The starting design is a 71-residue minibinder that lays its third strand alongside a strand of its target, a BMC domain-containing protein from Bilophila. All the structures and binding outcomes here are computed, and none is measured.

Target sequence: MDTLGIVECRTIASGVSLTDAMLKAAPVDLLRAATVCSGWYLIFIAGDRDAVETSVALAAESGRGILGSYVLSNLSPQVLEALKKPSRAEPGDAVAIIEARYSSIGVAAADRAVKHAPVRLIRLVPGEGITGKSYFVLCGTVAAVEAGAEAAREMLGKHLVDAVVLAKPEEALLATLGK

Starting binder: MLLKKVIIEYRGKTVLSVRLIYDDGTQLVYYVPNGKKLDEDFLFHLSIKAIKEAKENGIEIEVIRHPEENN

Folding the sequences together gives this model.
């Protein structure tokens, strides 16, 4: 399992209906199906590439008010785990926070960062609560998070919203980043 | 990690998908939703930039065309 499908629906009813259809169309796992702030419905499925592509293509062809439909393959296990749940930074970690204009490119940038540098991806927020933007949090040594952030910045290009590296973040802040 | 290939899939004159293939095997695929108008501010814009980059750097662009829908 190394492939992620993302479908963004304009309405909740279409999102619920499409989630059911997508799960029936191919052997995929449902990672997330949730209403987001703007009244959109966000669907994340995972599986083998052809299964995920089958389900996402079905949604795209449905005519059901889809805002976007994407497939990302060959993803690091860290990315898929971060989508399931955040993890914790360790005391003394440096952190990088990278914010991207779209959910799909944000997930791809997170994947690029963890493949490029020895960082841990502790948080990946792919659009929920932030109007379709995404952000993620890397942790590790200062050098590692700087390298990971640079790899992410390079991939994002103009789709980068903002980025910051904190070499010695306060522990109270660290506690909030990996929830 | 470098863009290796772009594949554009059509049905008739309609773009169905754009696939970006990177040299490590990573793929990013945008499927154009049925009934959606293509514009510059969404993933279509991202795909146009990737196609432009591919042309500028001599990266392979493959075009796949399906016959028009019969329904």
């Amino acid at each position: 399992m190394d492939t992620l499908g993302i479908v963004e629906c304009r309405t909740i009813a279409s999102g619920v209906s499409l989630t059911d259809a997508m799960l029936k169309a191919a052997p995929v796992d449902l990672l997330r199906a949730a209403t987001v702030c703007s009244g959109w419905y966000l669907i994340f499925i995972a599986g083998d590439r052809d299964a995920v592509e089958t389900s996402v293509a079905l949604a795209a062809e449905s005519g059901r008010g889809i805002l976007g439909s994407y497939v990302l393959s060959n993803l690091s296990p860290q990315v898929l785990e971060a989508l399931k749940k955040p993890s914790r930074a360790e005391p003394g970690d440096a952190v990088a926070i990278i914010e991207a204009r779209y959910s799909s490119i944000g997930v791809a940038a997170a994947d690029r960062a963890v493949k490029h540098a020895p960082v841990r991806l502790i948080r990946l927020v792919p659009g929920e609560g932030i109007t379709g933007k995404s952000y993620f949090v890397l942790c590790g040594t200062v050098a590692a998070v700087e390298a990971g952030a640079e790899a992410a910045r390079e991939m994002l290009g103009k789709h980068l919203v903002d980025a910051v590296v904190l070499a010695k973040p306060e522990e109270a802040l660290l506690a909030t980043l990996g929830k | 990690m470098l863009l290796k290939k772009v594949i554009i899939e059509y049905r008739g004159k309609t773009v169905l998908s754009v696939r970006l293939i990177y040299d490590d095997g990573t793929q990013l695929v945008y499927y154009v939703p049925n009934g959606k108008k293509l514009d510059e501010d969404f993933l279509f814009h991202l795909s146009i930039k990737a196609i432009k980059e591919a042309k500028e750097n001599g990266i392979e662009i493959e075009v796949i065309r399906h016959p028009e829908e019969n329904n």

Binder residues Q27, V29 and Y31 form backbone hydrogen bonds with target S73, V71 and S69, respectively. At one end of this pairing, binder D24 and T26 meet target N74 and K115. At the other, a binder loop passes target A60, E61 and I66, then continues toward target Y70 and Y102. This design is the current lead until a swap improves on it.

## Design 1: V29M

Binder V29 pairs through its backbone with target V71. How would a longer methionine change the interaction with the target? It likely wouldn't change it, according to the prediction.

M29 keeps the pairing, which needs no particular side chain. Nearby contacts shift, and binder N34 and K36 lose hydrogen bonds to target A60 and L67, with no evident net cost. The current lead keeps valine.

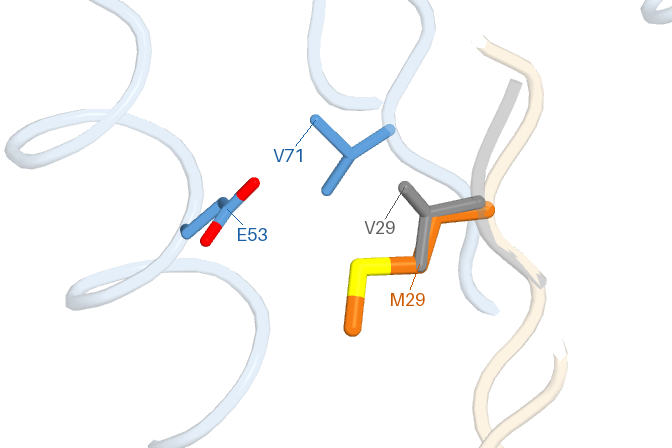
V29M is shown with the old side chain in gray, the new one in orange, and target E53 and V71 in blue. These views use one predicted model apiece and draw its polar contacts as dashes; the text goes by what most predictions agree on, which may be fewer bonds.

## Design 2: Y31T

Binder Y31 rests against target V56, A57 and V71 while its backbone pairs with target S69. Is binding preserved in the Y31T variant? No, it is predicted to fall.

The variant has no reliable modelled pose, so its contacts are unknown. Threonine suits a strand, but is probably too small to cover the nonpolar patch beneath the ring.

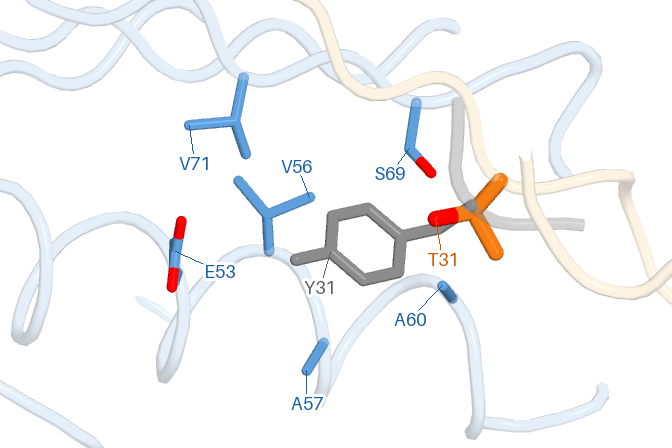
Y31T is shown with target V56, A57, S69 and V71 among its neighbors.

## Design 3: Y31Q

Glutamine offers a longer side chain than threonine in place of the same ring, beside target V56, A57 and V71. Would Y31Q be a step backward for this binder? Yes, computed binding worsens.

Again the binder cannot be placed with confidence. With both a short and a longer polar residue falling behind, the patch seems to favor a broad hydrophobic surface, and tyrosine stays.

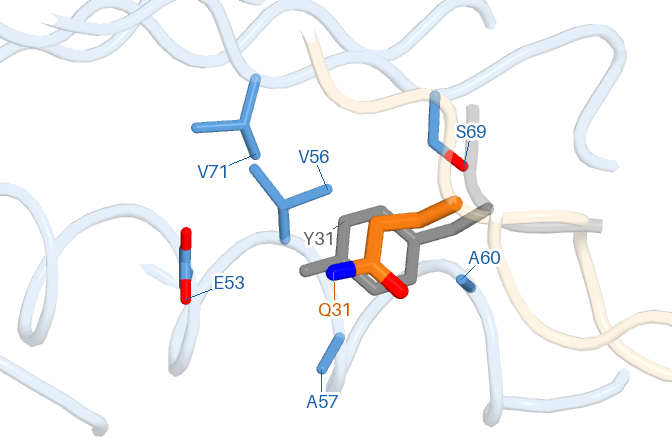
Y31Q appears near target V56, A57, A60 and V71.

## Design 4: R19V

On the binder's second strand, R19 forms a salt bridge with target E53 but also lies near the positive target R49. How would R19V change the interaction? It is expected to weaken it.

No dependable pose emerges. Valine removes both an attraction and a repulsion, and the result suggests that the attraction matters more.

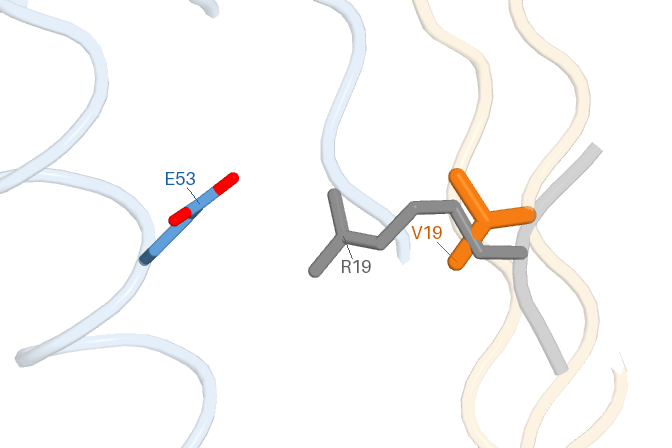
R19V is shown beside target E53.

## Design 5: T26H

Binder T26, early in the third strand, hydrogen-bonds to target K115. Does binding hold up with histidine here? No, the prediction is for reduced binding.

The pose is too uncertain to show why. A bulkier ring may be unable to meet the lysine where threonine's compact hydroxyl does.

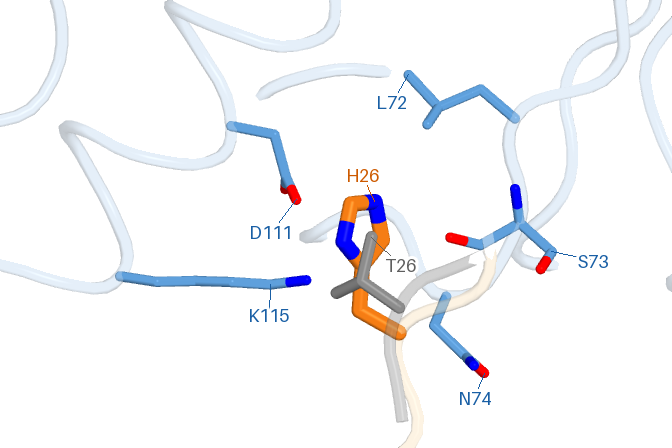
T26H is shown with target L72, S73, N74, D111 and K115.

## Design 6: N34Q

Binder loop residue N34 hydrogen-bonds to the backbones of target A60 and E61 and leans on the latter residue. Would lengthening it to glutamine be a step backward? No, in the prediction it is more like standing still.

Q34 only grazes target A60, E61 and G63. Added packing, of binder Y31 on target A60 and binder H45 on target G157 and H159, may compensate. The swap is not kept.

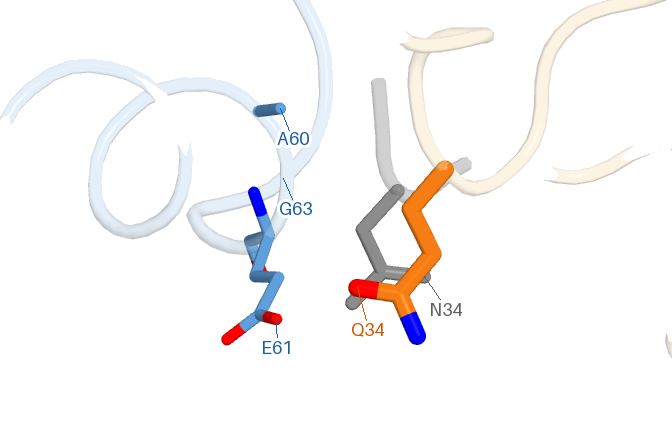
N34Q appears alongside target A60, E61 and G63.

## Design 7: P33Y

Just past the third strand, binder P33 sits against target I66. How would a tyrosine there change the interaction? It would weaken it, by the computed result.

There is no trustworthy pose to inspect. Proline restricts the backbone, so this version of the binder may depend on it to hold the loop in shape.

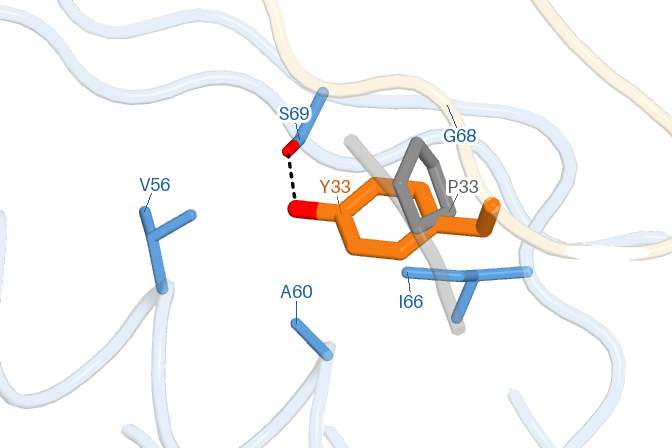
P33Y is shown with target V56, A60, I66, G68 and S69.

## Design 8: L43R

Binder loop residue L43 makes a nonpolar contact with target Y70. Is binding preserved in the L43R variant? It is predicted to be preserved and improved.

R43 forms a salt bridge with target E8, lies against target L67, Y70 and Y102, and adds a backbone hydrogen bond to that last residue. Arginine probably suits the site because its long stem can pack while its tip reaches the acid. Elsewhere, binder V29 and Y31 gain packing, while binder N34 loosens its hold on target A60 and E61. L43R becomes the current lead.

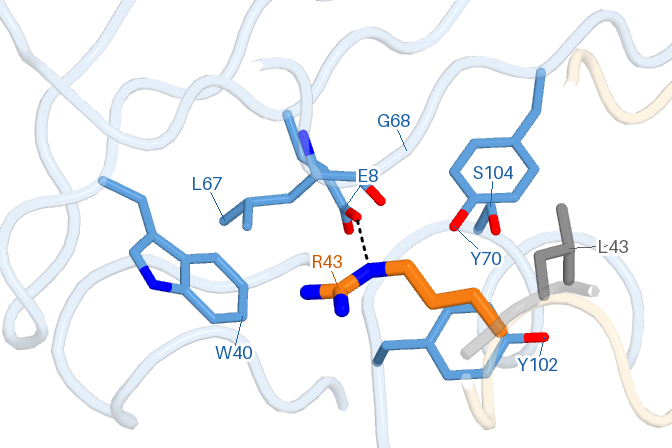
L43R is shown among target residues including E8, L67, Y70 and Y102.

## Design 9: F42D

In the current lead, binder loop residue F42 touches target R101, Y102 and H159, with a backbone hydrogen bond to the histidine. Would trading its ring for aspartate be a step backward? No, it is a predicted step forward.

D42 keeps that backbone bond, forms a salt bridge with target K158 and hydrogen-bonds to target Y102 and H159. Binder R43 gives up some contact with target Y70 and Y102, but an acid appears to match these basic, polar loops better than a hydrophobic ring does. F42D/L43R is now the current lead.

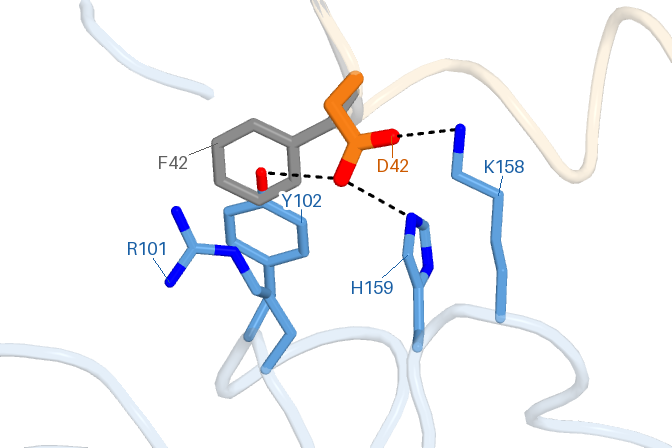
F42D is shown with target R101, Y102, K158 and H159.

## Design 10: Y30I

Binder Y30, on the third strand, lies against target Y70. How would isoleucine change the interaction? Predicted binding stays about the same.

I30 touches the same tyrosine, suggesting that this contact needs nonpolar bulk but not necessarily a ring. The current lead retains Y30.

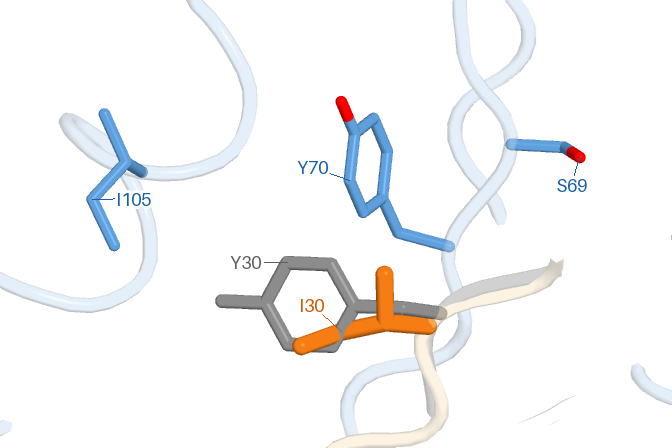
Y30I appears with target S69, Y70 and I105.

## Design 11: K36F

Binder loop residue K36 only brushes target I66 and L67 in the current lead. Is binding preserved with phenylalanine in its place? No, modelled binding is reduced.

F36 makes only faint contact with target R10 and I66, so the contacts do not explain the drop. Lysine stays.

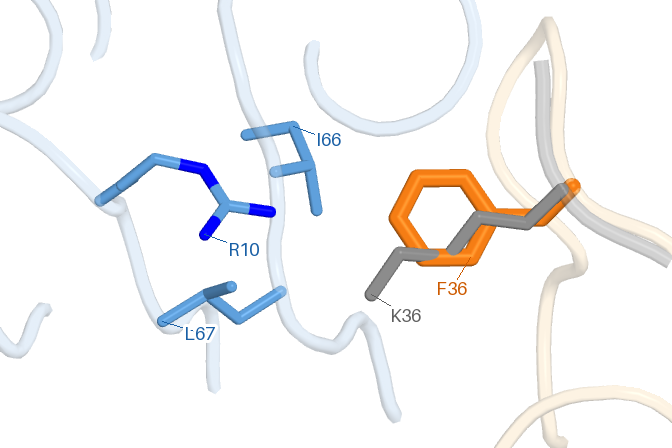
K36F is shown near target R10, I66 and L67.

## Design 12: R43Y

Binder R43 now bridges to target E8, rests on target L67 and Y102, and hydrogen-bonds to target Y70. Would R43Y set the binder back? Yes, predicted binding worsens.

Y43 settles against target G68 and Y70 without the salt bridge, and new hydrogen bonds elsewhere do not make up the difference. Both leucine and tyrosine trail arginine, which points to the value of a positive charge here.

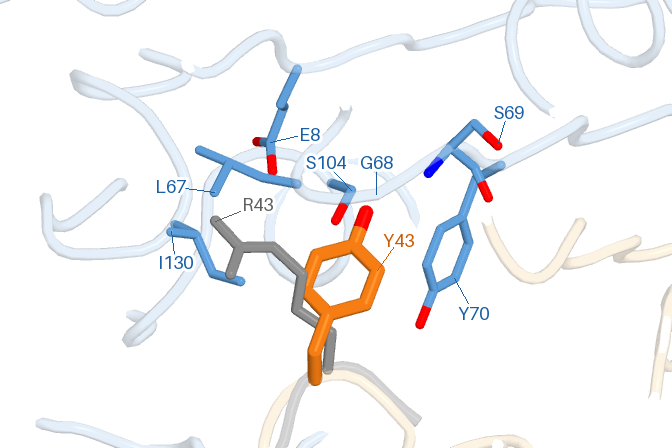
R43Y is shown among target residues including E8, L67, G68 and Y70.

## Design 13: P33Y with F42D/L43R

Binder P33 still touches target I66 in the current lead. How would tyrosine change the interaction in this setting? It is expected to make little difference.

Y33 spreads over target I66, L67 and G68 and hydrogen-bonds to the leucine's backbone. These gains may just balance the loss of proline's rigidity, now that binder D42 and R43 help anchor the loop. Proline is retained.

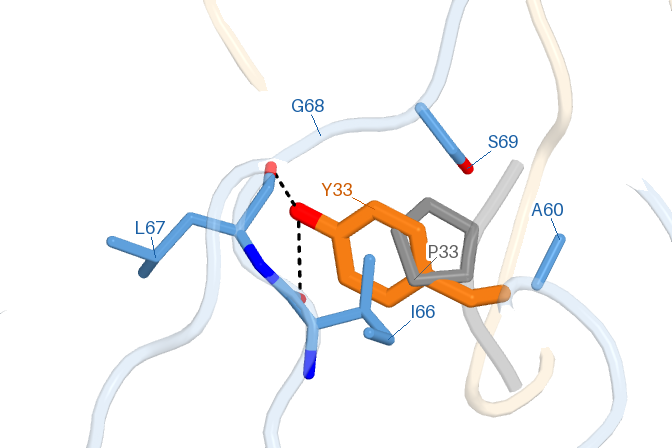
P33Y appears with target A60, I66, L67, G68 and S69.

## Design 14: N34K

Binder N34 has only glancing contact with target A60 and G63 in the current lead. Is binding preserved in the N34K variant? Yes, and the prediction improves.

K34 makes a backbone hydrogen bond with target A60 and lies along target E61 and G63. Binder R11 also gains a salt bridge with target E61, and binder Y31 regains a backbone hydrogen bond to target S69. A long, positive side chain plausibly helps seat the loop at this acidic helix end, though it forms no salt bridge itself. N34K/F42D/L43R becomes the current lead.

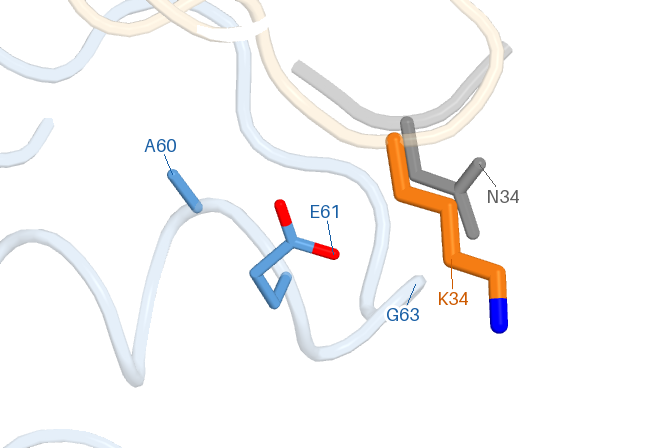
N34K is shown beside target A60, E61 and G63.

## Design 15: T14R

Binder T14, on the second strand, has no lasting contact with the target. Would arginine here be a step backward? No, computed binding more or less stands still.

R14 forms a salt bridge with target E61 while binder R11 loses its own. One arginine seems simply to take over from the other, and the swap is not carried forward.

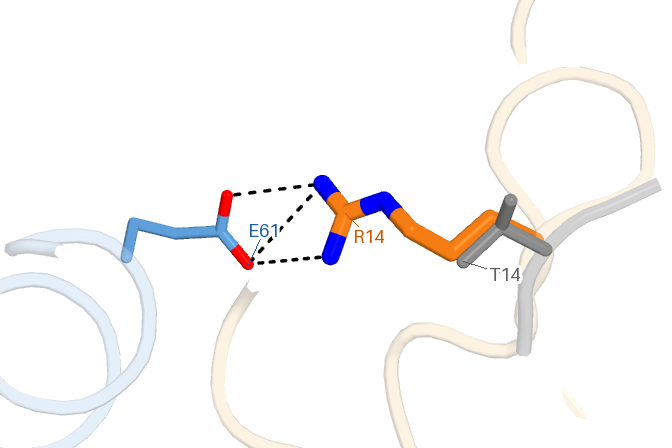
T14R is shown with target E61.

## Design 16: Q27R

Binder Q27 hydrogen-bonds to target R49 and pairs through its backbone with target S73. How would Q27R change the interaction? It is predicted to weaken it.

R27 keeps the pairing and packs against both residues, but the hydrogen bond to target R49 gives way to a close approach of positive charges. Repulsion is a likely cause of the decline.

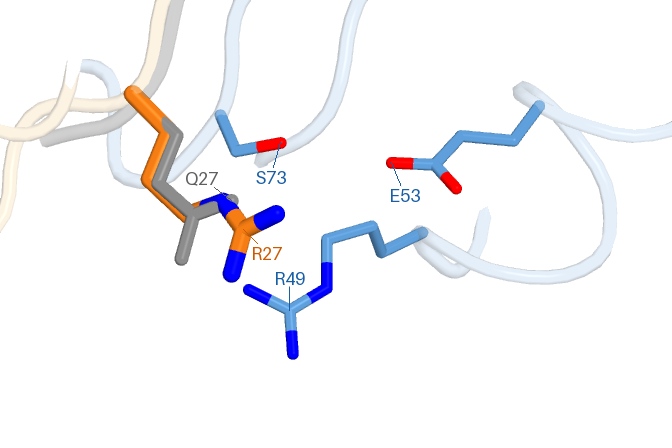
Q27R appears near target R49, E53 and S73.

## Design 17: K34G

Binder K34 bonds to the backbone of target A60 and touches target E61 and G63. Is binding preserved when glycine removes its side chain? No, it is expected to fall.

G34 has no persistent target contact, and the bonds from binder R11 and Y31 that arrived with lysine disappear. Glycine's flexibility and lack of packing surface probably let the loop drift.

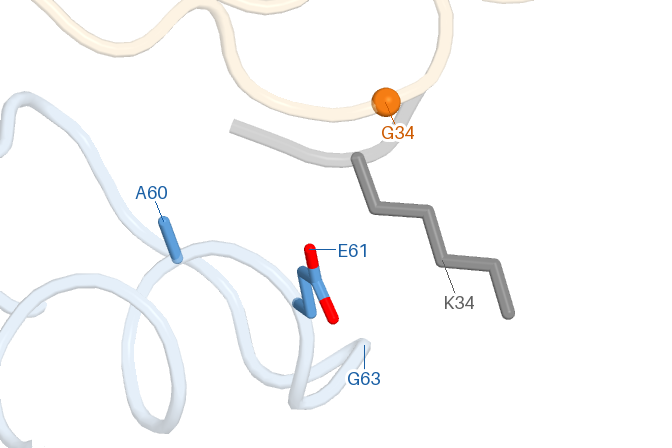
K34G is shown with target A60, E61 and G63.

## Design 18: P33Y with N34K/F42D/L43R

Binder P33 rests on target I66, now with lysine as its neighbor in the loop. Would P33Y be a step backward here? Yes, modelled binding worsens.

Y33 contacts target A60, I66, L67 and G68 and hydrogen-bonds to the leucine's backbone. However, binder K34 loses its packing on target E61, and binder Y31 loses a backbone hydrogen bond to target S69. The ring seems to gain contacts at its neighbors' expense, and in none of the three settings does it outperform proline.

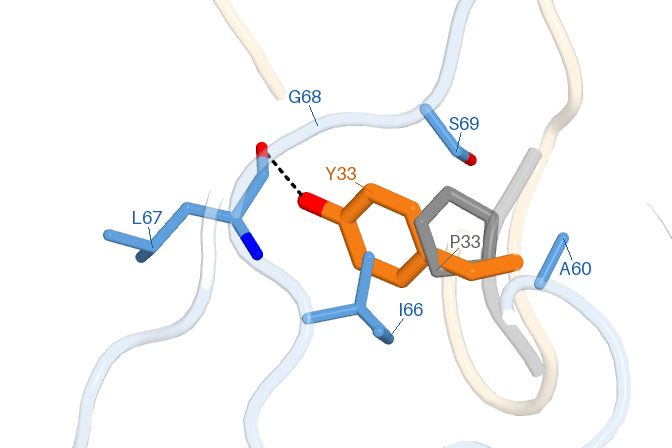
P33Y is shown beside target A60, I66, L67, G68 and S69.

## What the target wants

The best design overall is Design 14, N34K/F42D/L43R. It has a confidently modelled interface and is predicted to bind far better than the start.

Its sequence: MLLKKVIIEYRGKTVLSVRLIYDDGTQLVYYVPKGKKLDEDDRFHLSIKAIKEAKENGIEIEVIRHPEENN

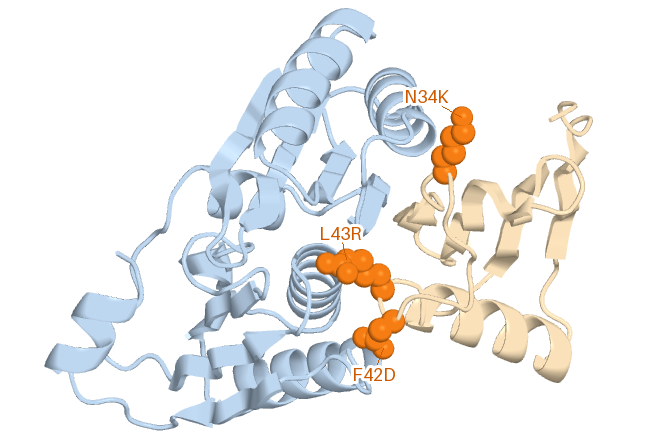
The whole complex shows the target in pale blue and the binder in pale orange, with the side chains changed by N34K/F42D/L43R as orange spheres.

The predictions favor a binder strand paired with target S69, V71 and S73, carrying a large aromatic residue at binder position 31 to cover target V56, A57 and V71. Around that core, they favor glutamine at binder position 27 for target R49, threonine at 26 for target K115 and arginine at 19 for target E53. Binder positions 29 and 30 are more forgiving, accepting methionine and isoleucine respectively.

In the binder's loop, the predictions favor matching the local charge: lysine at 34 near target E61, aspartate at 42 by target R101 and K158, and arginine at 43 reaching target E8. They also support keeping binder P33 and K36. They disfavor smaller polar residues at binder position 31, a positive charge at 27, glycine at 34, and aromatic swaps at 26, 36 and 43. An added contact appears to bring little when it displaces one the binder already makes.